Student: A phenylalanine on a helix stands out at this site on the target, a DUF7683 domain-containing protein from Pseudomonas.

The target sequence is: MKHVIEVFDRQTEDLLLTVDVPASRRKALRALMNWQQPDDEFDGHDLSSEQVKVLEDWTGKSLLGANNVVQLVCTE

The starting nanobody is: QVQLQESGGGLVQAGSSLRLACAATGSTDGIAFMGWYRQAPGKQRGMVAIIDRRGSAAYADSVKGRFTISRDNAKNTVYLQMNSLKPEDTATYYCHANSNLRPKGRRKIIKYWGQGTQVTVSS

Folding the sequences together gives this model.
Amino acid sequence: MKHVIEVFDRQTEDLLLTVDVPASRRKALRALMNWQQPDDEFDGHDLSSEQVKVLEDWTGKSLLGANNVVQLVCTE
Amino acid sequence: QVQLQESGGGLVQAGSSLRLACAATGSTDGIAFMGWYRQAPGKQRGMVAIIDRRGSAAYADSVKGRFTISRDNAKNTVYLQMNSLKPEDTATYYCHANSNLRPKGRRKIIKYWGQGTQVTVSS
């Protein structure tokens, strides 16, 4: 299982950036997302600005922006 | 379009084992996750086990150590080995698959369900 951050342009819907969430952060990711059901982690999730700021800290990547839509997805 | 066909359910005594299988047919290239859910009468449908293409699995706490999920990607088939069955495992077991499609922008996750197979565990 692999969690990936995907950043899209709000107007064009083009994928701008893909960033992996480090596997070492899996427990912290569950806490950040506040998943209530065991299978929530297998869905796609739109991220709040607060969640994106934490993910910027974990990954060292710039993700937040006025024209950005940021999703967390599970792949593979 | 994906179709899921379950098999292997039945009536068994507590302590017995069963193996469920679920074959996916149709447009299967986009399937990322396969798994099993169950629903007992009067209960919500709940996750039992989910497995990715690499064979990494997640289990409900109530089945950990007793159930094992496995996947044959070449056959698009998922299996659930159920050991040490208990009366509380009695339920309809549903095969499940997630397709991840990206026509443009956000991923489109499409969820598919089988018809269900009954597992009844008597004491």

How do they meet?

Tutor: Every structure and binding effect here is a computer prediction, not a measurement. Numbering runs sequentially along each chain, without an antibody scheme. Your phenylalanine is target Phe42, which lies against the binder's CDR1 and CDR2 loops, while CDR3 reaches the acidic target residues Glu6, Asp43 and Asp46.

Student: Does the binder substitution Asp52Glu enhance affinity over the parent, our best design so far?

Tutor: No, predicted affinity is diminished. In CDR2, Asp52 hydrogen-bonds to the backbone of target Met1 and rests against Met1 and Glu76. The variant cannot be placed reliably. Glutamate keeps the charge, so its extra length may be the problem.

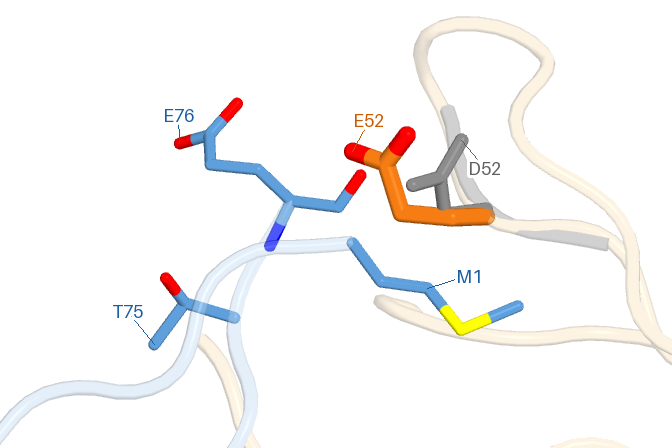
Asp52Glu is laid onto the parent's pose, with the old side chain gray, the new one orange, and target Met1, Thr75 and Glu76 blue. Here and below, any dashes link polar atoms that lie close in one sampled model; only those that persist from model to model count as bonds in the text.

Student: Is Ile50Val worth synthesizing for tighter binding?

Tutor: No, it is predicted to bind worse. Ile50 in CDR2 sits against target Phe42. Valine is a carbon smaller and may fall short of the ring, though the variant's placement is uncertain.

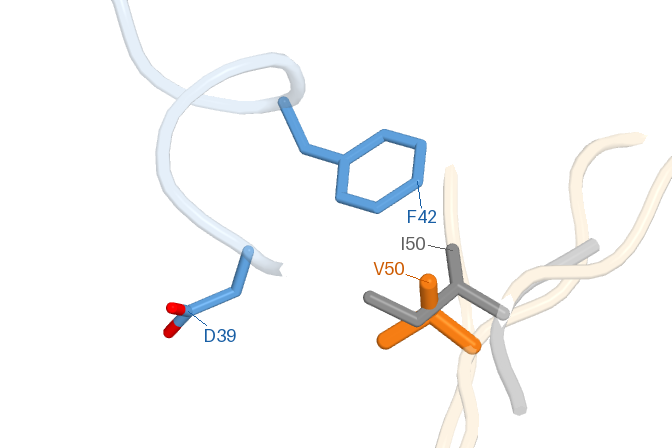
Ile50Val is shown with target Asp39 and Phe42.

Student: Ala57Leu: keep or toss?

Tutor: Toss; computed binding worsens. Ala57 in CDR2 only grazes target Met1. No dependable complex emerges with leucine, perhaps because there is little room for it.

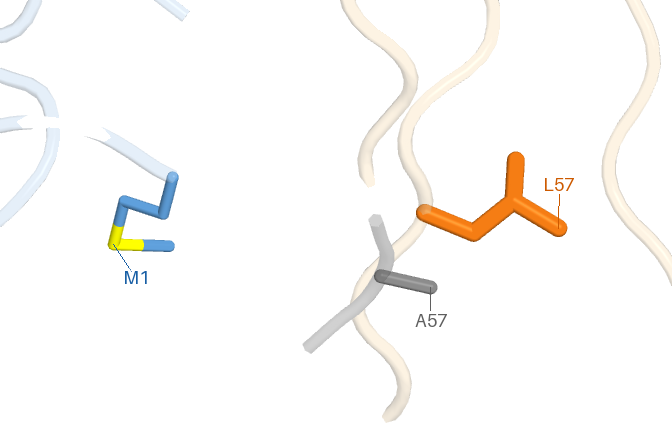
Ala57Leu is shown beside target Met1.

Student: Does Phe33Leu enhance affinity?

Tutor: No, modelled affinity falls. Phe33 in CDR1 spans target Met1, Phe42 and Cys74. With leucine the binding arrangement is unclear, which suggests that being hydrophobic is not enough to replace a broad, flat ring.

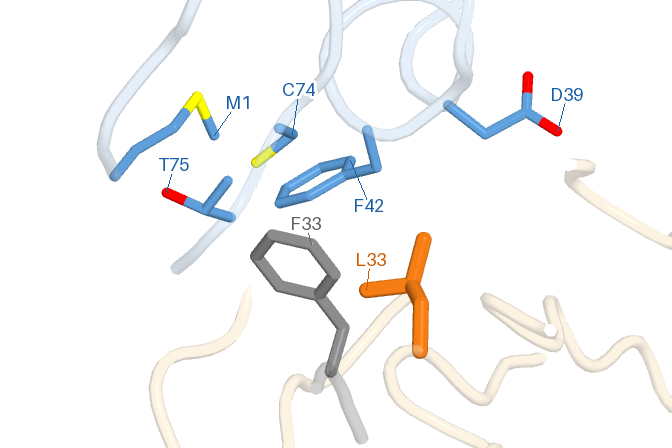
Phe33Leu appears among target Met1, Asp39, Phe42, Cys74 and Thr75.

Student: Is Lys111His worth making?

Tutor: Probably not; predicted binding looks unchanged. This CDR3 residue trades a salt bridge to target Asp43 for a hydrogen bond. Binder Asn98 gains a hydrogen bond to the target Phe42 backbone, while binder Arg53 loses its backbone bond to target Glu76 and binder Ile109 leaves Asp43. These changes may roughly cancel.

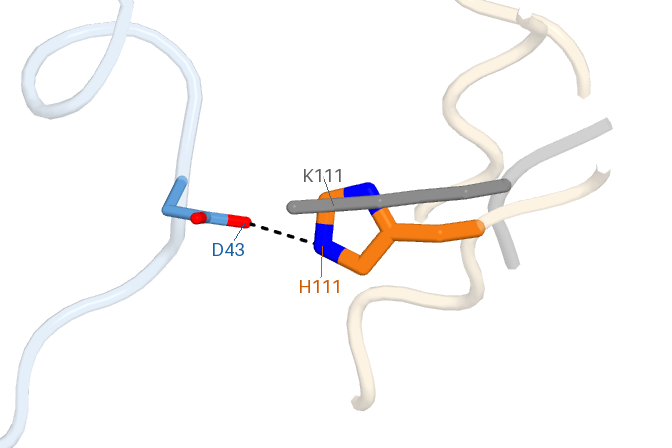
Lys111His is shown with target Asp43.

Student: Keep or toss Arg107Asn?

Tutor: Toss; predicted binding worsens. Arg107 in CDR3 forms a salt bridge with target Glu6 and lies against target Val73. Short, neutral asparagine probably cannot do both jobs, and the variant has no trustworthy fit.

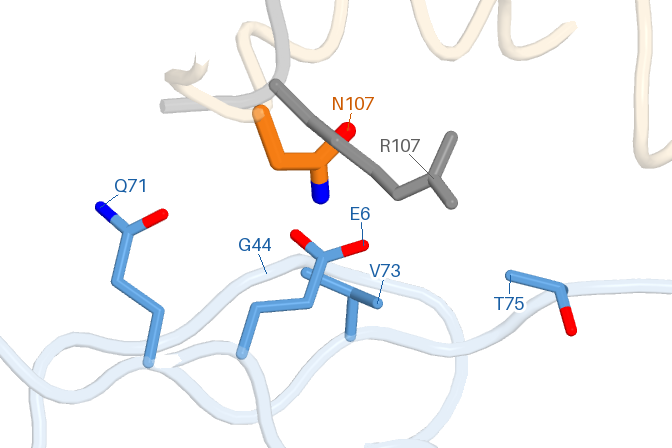
Arg107Asn is shown near target Glu6, Gln71 and Val73.

Student: Does Arg107Tyr show enhanced affinity?

Tutor: No, computed affinity is diminished, and again the complex is poorly defined. Tyrosine offers bulk that might cover target Val73, but no positive charge for target Glu6, so size alone seems insufficient.

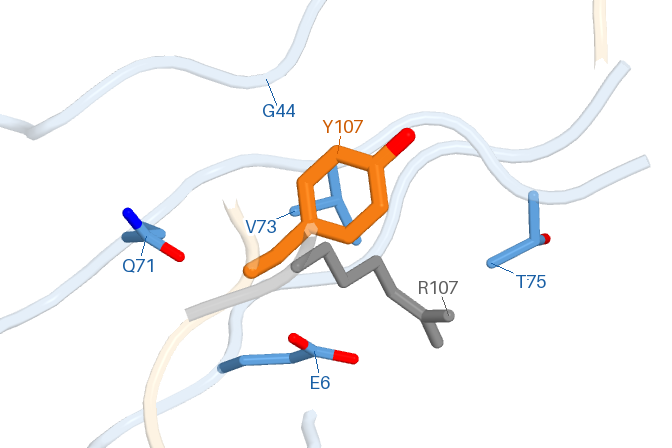
Arg107Tyr is shown near target Glu6, Gln71 and Val73.

Student: Would Asn100Ser be worth synthesizing?

Tutor: Probably not; modelled binding is about the same. Asn100 in CDR3 just brushes target Cys74, and serine makes no lasting contact, so there is apparently little to lose.

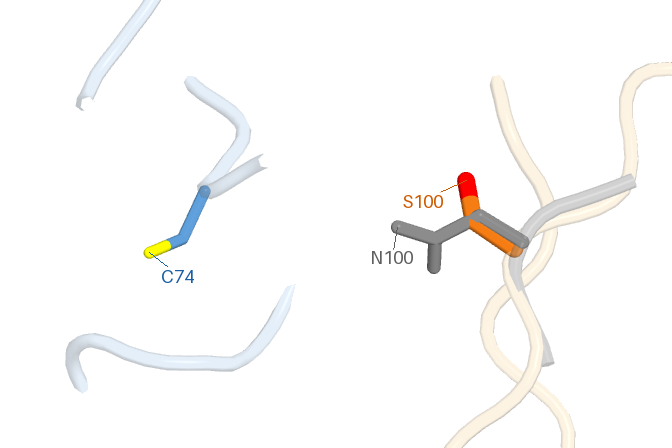
Asn100Ser appears beside target Cys74.

Student: Gly105Arg: keep or toss, binding-wise?

Tutor: Either; predicted binding is essentially unaffected, and the parent stays. Gly105 in CDR3 skims target Phe8 and Glu13, whereas arginine packs and forms a salt bridge with target Asp14. Binder Asn98 gains, and binder Arg53 and Ile109 lose, the same contacts as in the Lys111His trial. An added salt bridge need not pay, since both charges must shed water to pair.

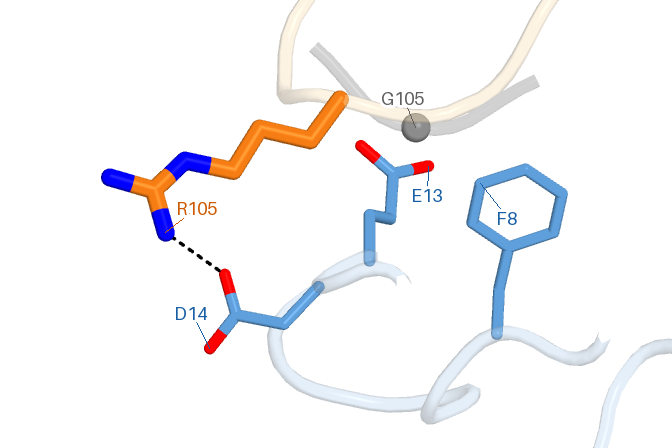
Gly105Arg is shown with target Phe8, Glu13 and Asp14.

Student: Does Ile50Phe improve on the parent's affinity?

Tutor: No, expected affinity is lower. Isoleucine's contact with target Phe42 gives way to an uncertain arrangement. Since smaller valine and larger phenylalanine both lose, I infer that this spot needs a close match in shape.

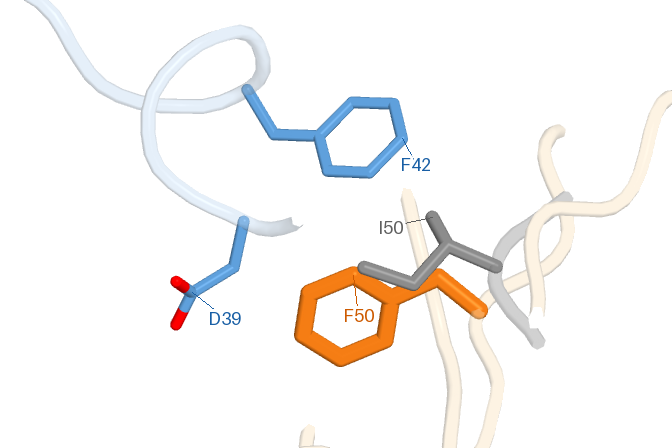
Ile50Phe is shown with target Asp39 and Phe42.

Student: Is Asn98Gln worth synthesizing?

Tutor: Yes, likely worth it: predicted binding improves, and this becomes the parent. Asn98 in CDR3 hardly reaches target Phe42, while the longer glutamine hydrogen-bonds to its backbone. Binder Arg53 loses its backbone bond to target Glu76. Asparagine makes the same Phe42 bond in the Lys111His and Gly105Arg trials without a net gain, so glutamine's advantage may lie in making it more comfortably.

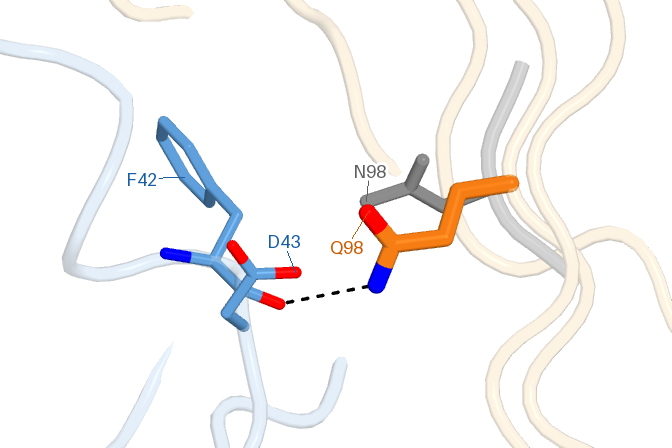
Asn98Gln appears with target Phe42 and Asp43.

Student: Keep or toss Phe33Met?

Tutor: Toss; computed binding is far worse. In this parent, Phe33 contacts target Met1, Phe42, Cys74 and Thr75, and the variant finds no convincing placement. Flexible methionine, like leucine, presumably cannot supply the ring's rigid surface.

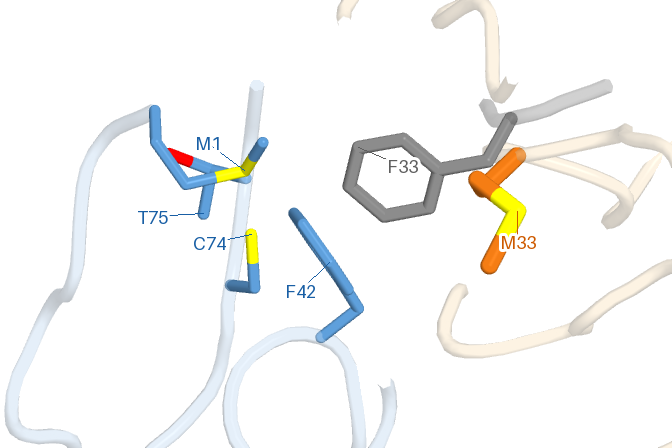
Phe33Met is shown among target Met1, Phe42, Cys74 and Thr75.

Student: Does Arg107Lys enhance affinity?

Tutor: No, predicted affinity is diminished. Lysine stays positive but loses the salt bridge to target Glu6 and only grazes target Gln71 and Val73. Binder Lys104 also loses its hydrogen bond to the target Thr12 backbone, and binder Asp52 comes close to the like charge of target Glu76. Arginine's reach and broad guanidinium group seem to matter beyond its charge.

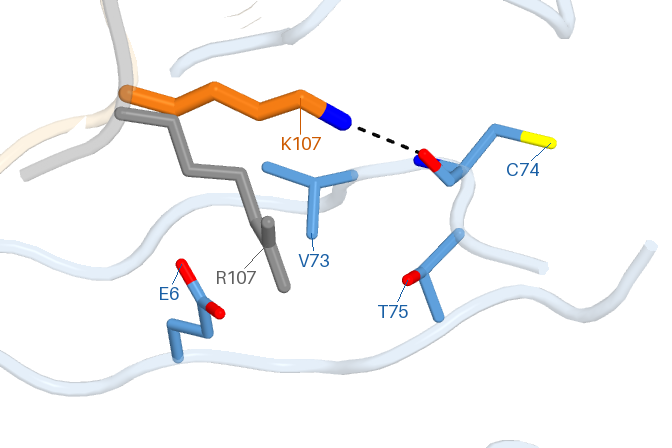
Arg107Lys is shown with target Glu6, Val73, Cys74 and Thr75.

Student: Should I make Asp52Ser if I want tighter binding?

Tutor: No, it is predicted to bind far worse, with no reliable geometry to inspect. Serine may be unable to reproduce aspartate's bond to the target Met1 backbone. Taken with glutamate, this suggests that both the carboxylate and its reach matter.

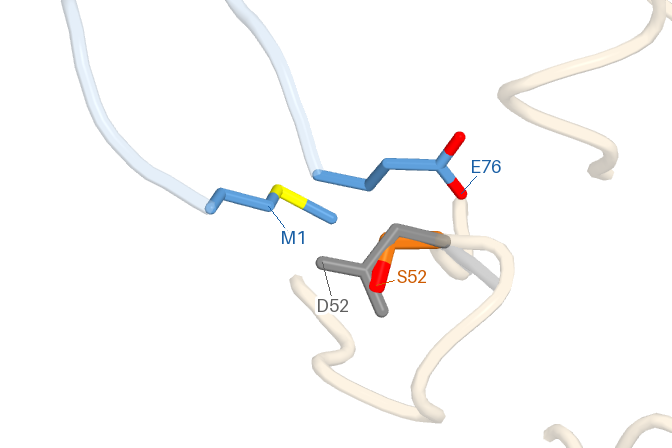
Asp52Ser is laid onto the parent's pose beside target Met1 and Glu76.

Student: Pro103Ile: keep or toss?

Tutor: Keep; modelled binding improves, and it joins Asn98Gln in the parent. Neither residue at this CDR3 position holds a contact with the target, so direct contacts don't explain the gain. Binder Ala58 settles against target Phe42, while binder Lys104, Arg106 and Ile109 lose contacts with target Thr12, Phe8 and Asp43, respectively. Removing proline's constraint might let the loop rearrange.

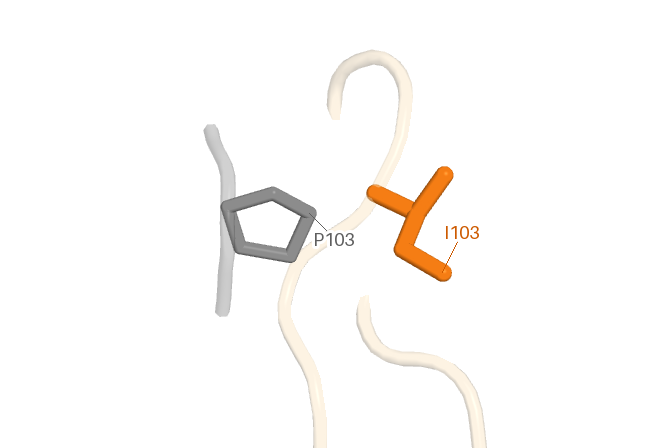
Pro103Ile is shown with the earlier binder laid onto the variant's pose and no target residue near enough to draw.

Student: Does Arg54Asn show enhanced affinity?

Tutor: No, computed affinity is comparable, so the parent stays. Both side chains at this CDR2 position merely brush target Glu76. Binder Arg106 takes over from binder Arg102 against target Phe8, binder Ala58 leaves target Phe42, and binder Arg107 loses its backbone hydrogen bond to target Gln71, with little net effect.

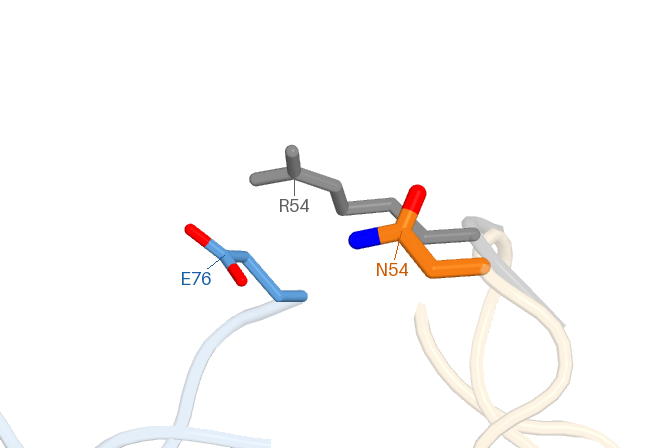
Arg54Asn appears beside target Glu76.

Student: Is Arg107Gly worth synthesizing?

Tutor: No, it is expected to bind worse. The salt bridge to target Glu6, backbone bond to Gln71 and packing against Val73 give way to faint contacts with target Glu6, Phe8 and Gln71. Binder Arg54 gains a salt bridge to target Glu76 and binder Arg106 meets Phe8, but apparently these cannot make up for the missing side chain.

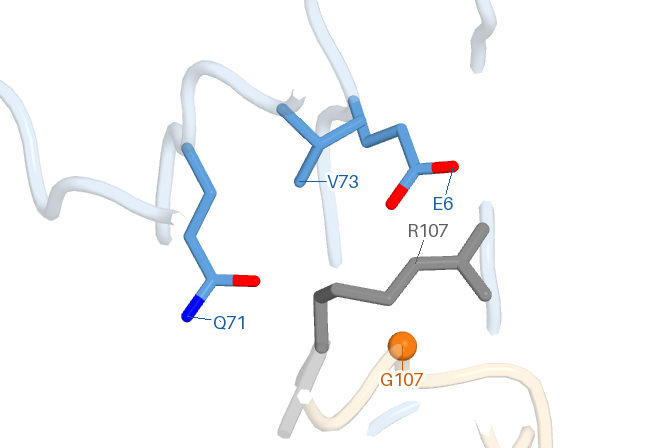
Arg107Gly is shown with target Glu6, Gln71 and Val73.

Student: Keep or toss Arg54Tyr?

Tutor: Toss; predicted binding worsens. Tyrosine presses against target Glu76, which arginine only grazes, and binder Phe33, Arg106 and Ile109 gain contacts with target Glu76, Phe8 and Asp43, respectively. However, Phe33 loses target Met1, binder Arg102 leaves Phe8, and binder Arg107 loses its backbone bond to target Gln71. The ring may buy local packing by unsettling more useful contacts.

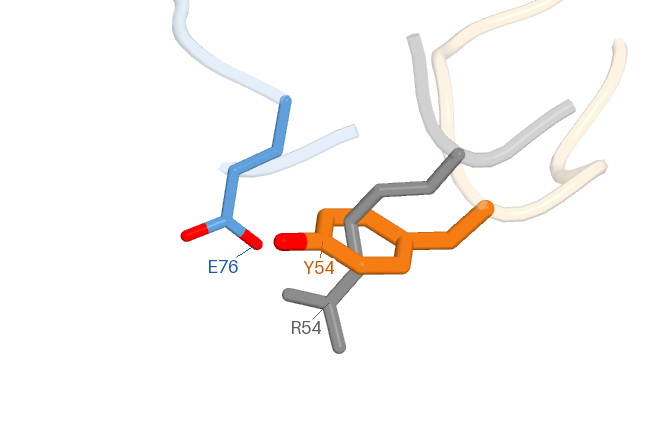
Arg54Tyr appears beside target Glu76.

Student: Does Lys104Pro enhance affinity over the parent?

Tutor: Yes, predicted affinity is enhanced, and the substitution is carried forward. Lys104 in CDR3 scarcely meets target Glu13, whereas proline nestles against it. Binder Gly105 gains a backbone-to-backbone hydrogen bond with Glu13, and binder Arg102 reaches target Leu15. Proline restricts the backbone and may hold the loop in a shape that suits this surface.

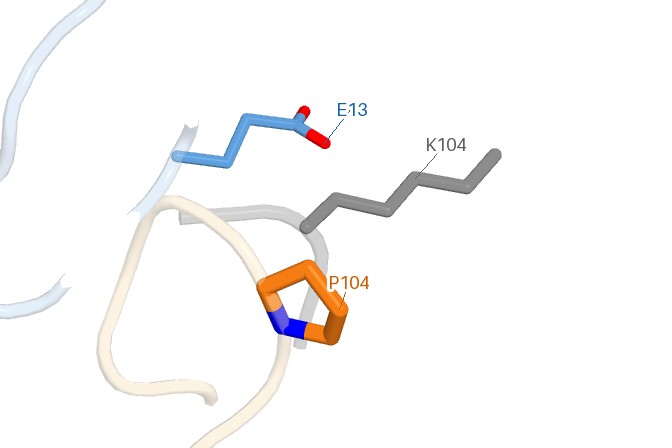
Lys104Pro is shown with target Glu13.

Student: Which design is best overall?

Tutor: Asn98Gln/Pro103Ile/Lys104Pro, with every substitution in CDR3. It is predicted to bind far better than the start, with moderate confidence in the modelled interface.

Its sequence is: QVQLQESGGGLVQAGSSLRLACAATGSTDGIAFMGWYRQAPGKQRGMVAIIDRRGSAAYADSVKGRFTISRDNAKNTVYLQMNSLKPEDTATYYCHAQSNLRIPGRRKIIKYWGQGTQVTVSS

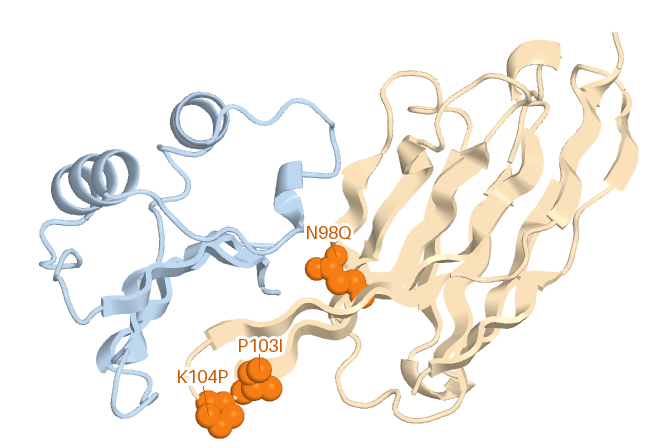
The whole complex shows the target in pale blue and the binder in pale orange, with the Asn98Gln/Pro103Ile/Lys104Pro side chains as orange spheres.

Student: So what does this target want from a binder?

Tutor: The predictions favor a closely fitted hydrophobic surface around target Phe42, with an aromatic ring at binder position 33, isoleucine at 50 and glutamine at 98 to reach the target backbone. Nearby, they favor a short carboxylate at binder position 52 for target Met1. Binder framework residues Tyr37 and Met47 also meet target Asp39, though no trial tests them.

On the acidic surface, they favor arginine at binder position 107, pairing with target Glu6 while covering target Val73. Binder Arg102, Arg106 and Lys111 form salt bridges with target Glu6, Asp46 and Asp43, respectively; those arginines are untested, and histidine is tolerated at 111. Loop shape seems to count too, with binder Ile103 and Pro104 favored and the proline lying against target Glu13.

The predictions argue against replacing binder Phe33, Ile50, Asp52 or Arg107, even with similar residues, and against leucine at 57 or tyrosine at 54. They also give no reason to chase an extra contact at the edge if it disturbs the contacts already in place.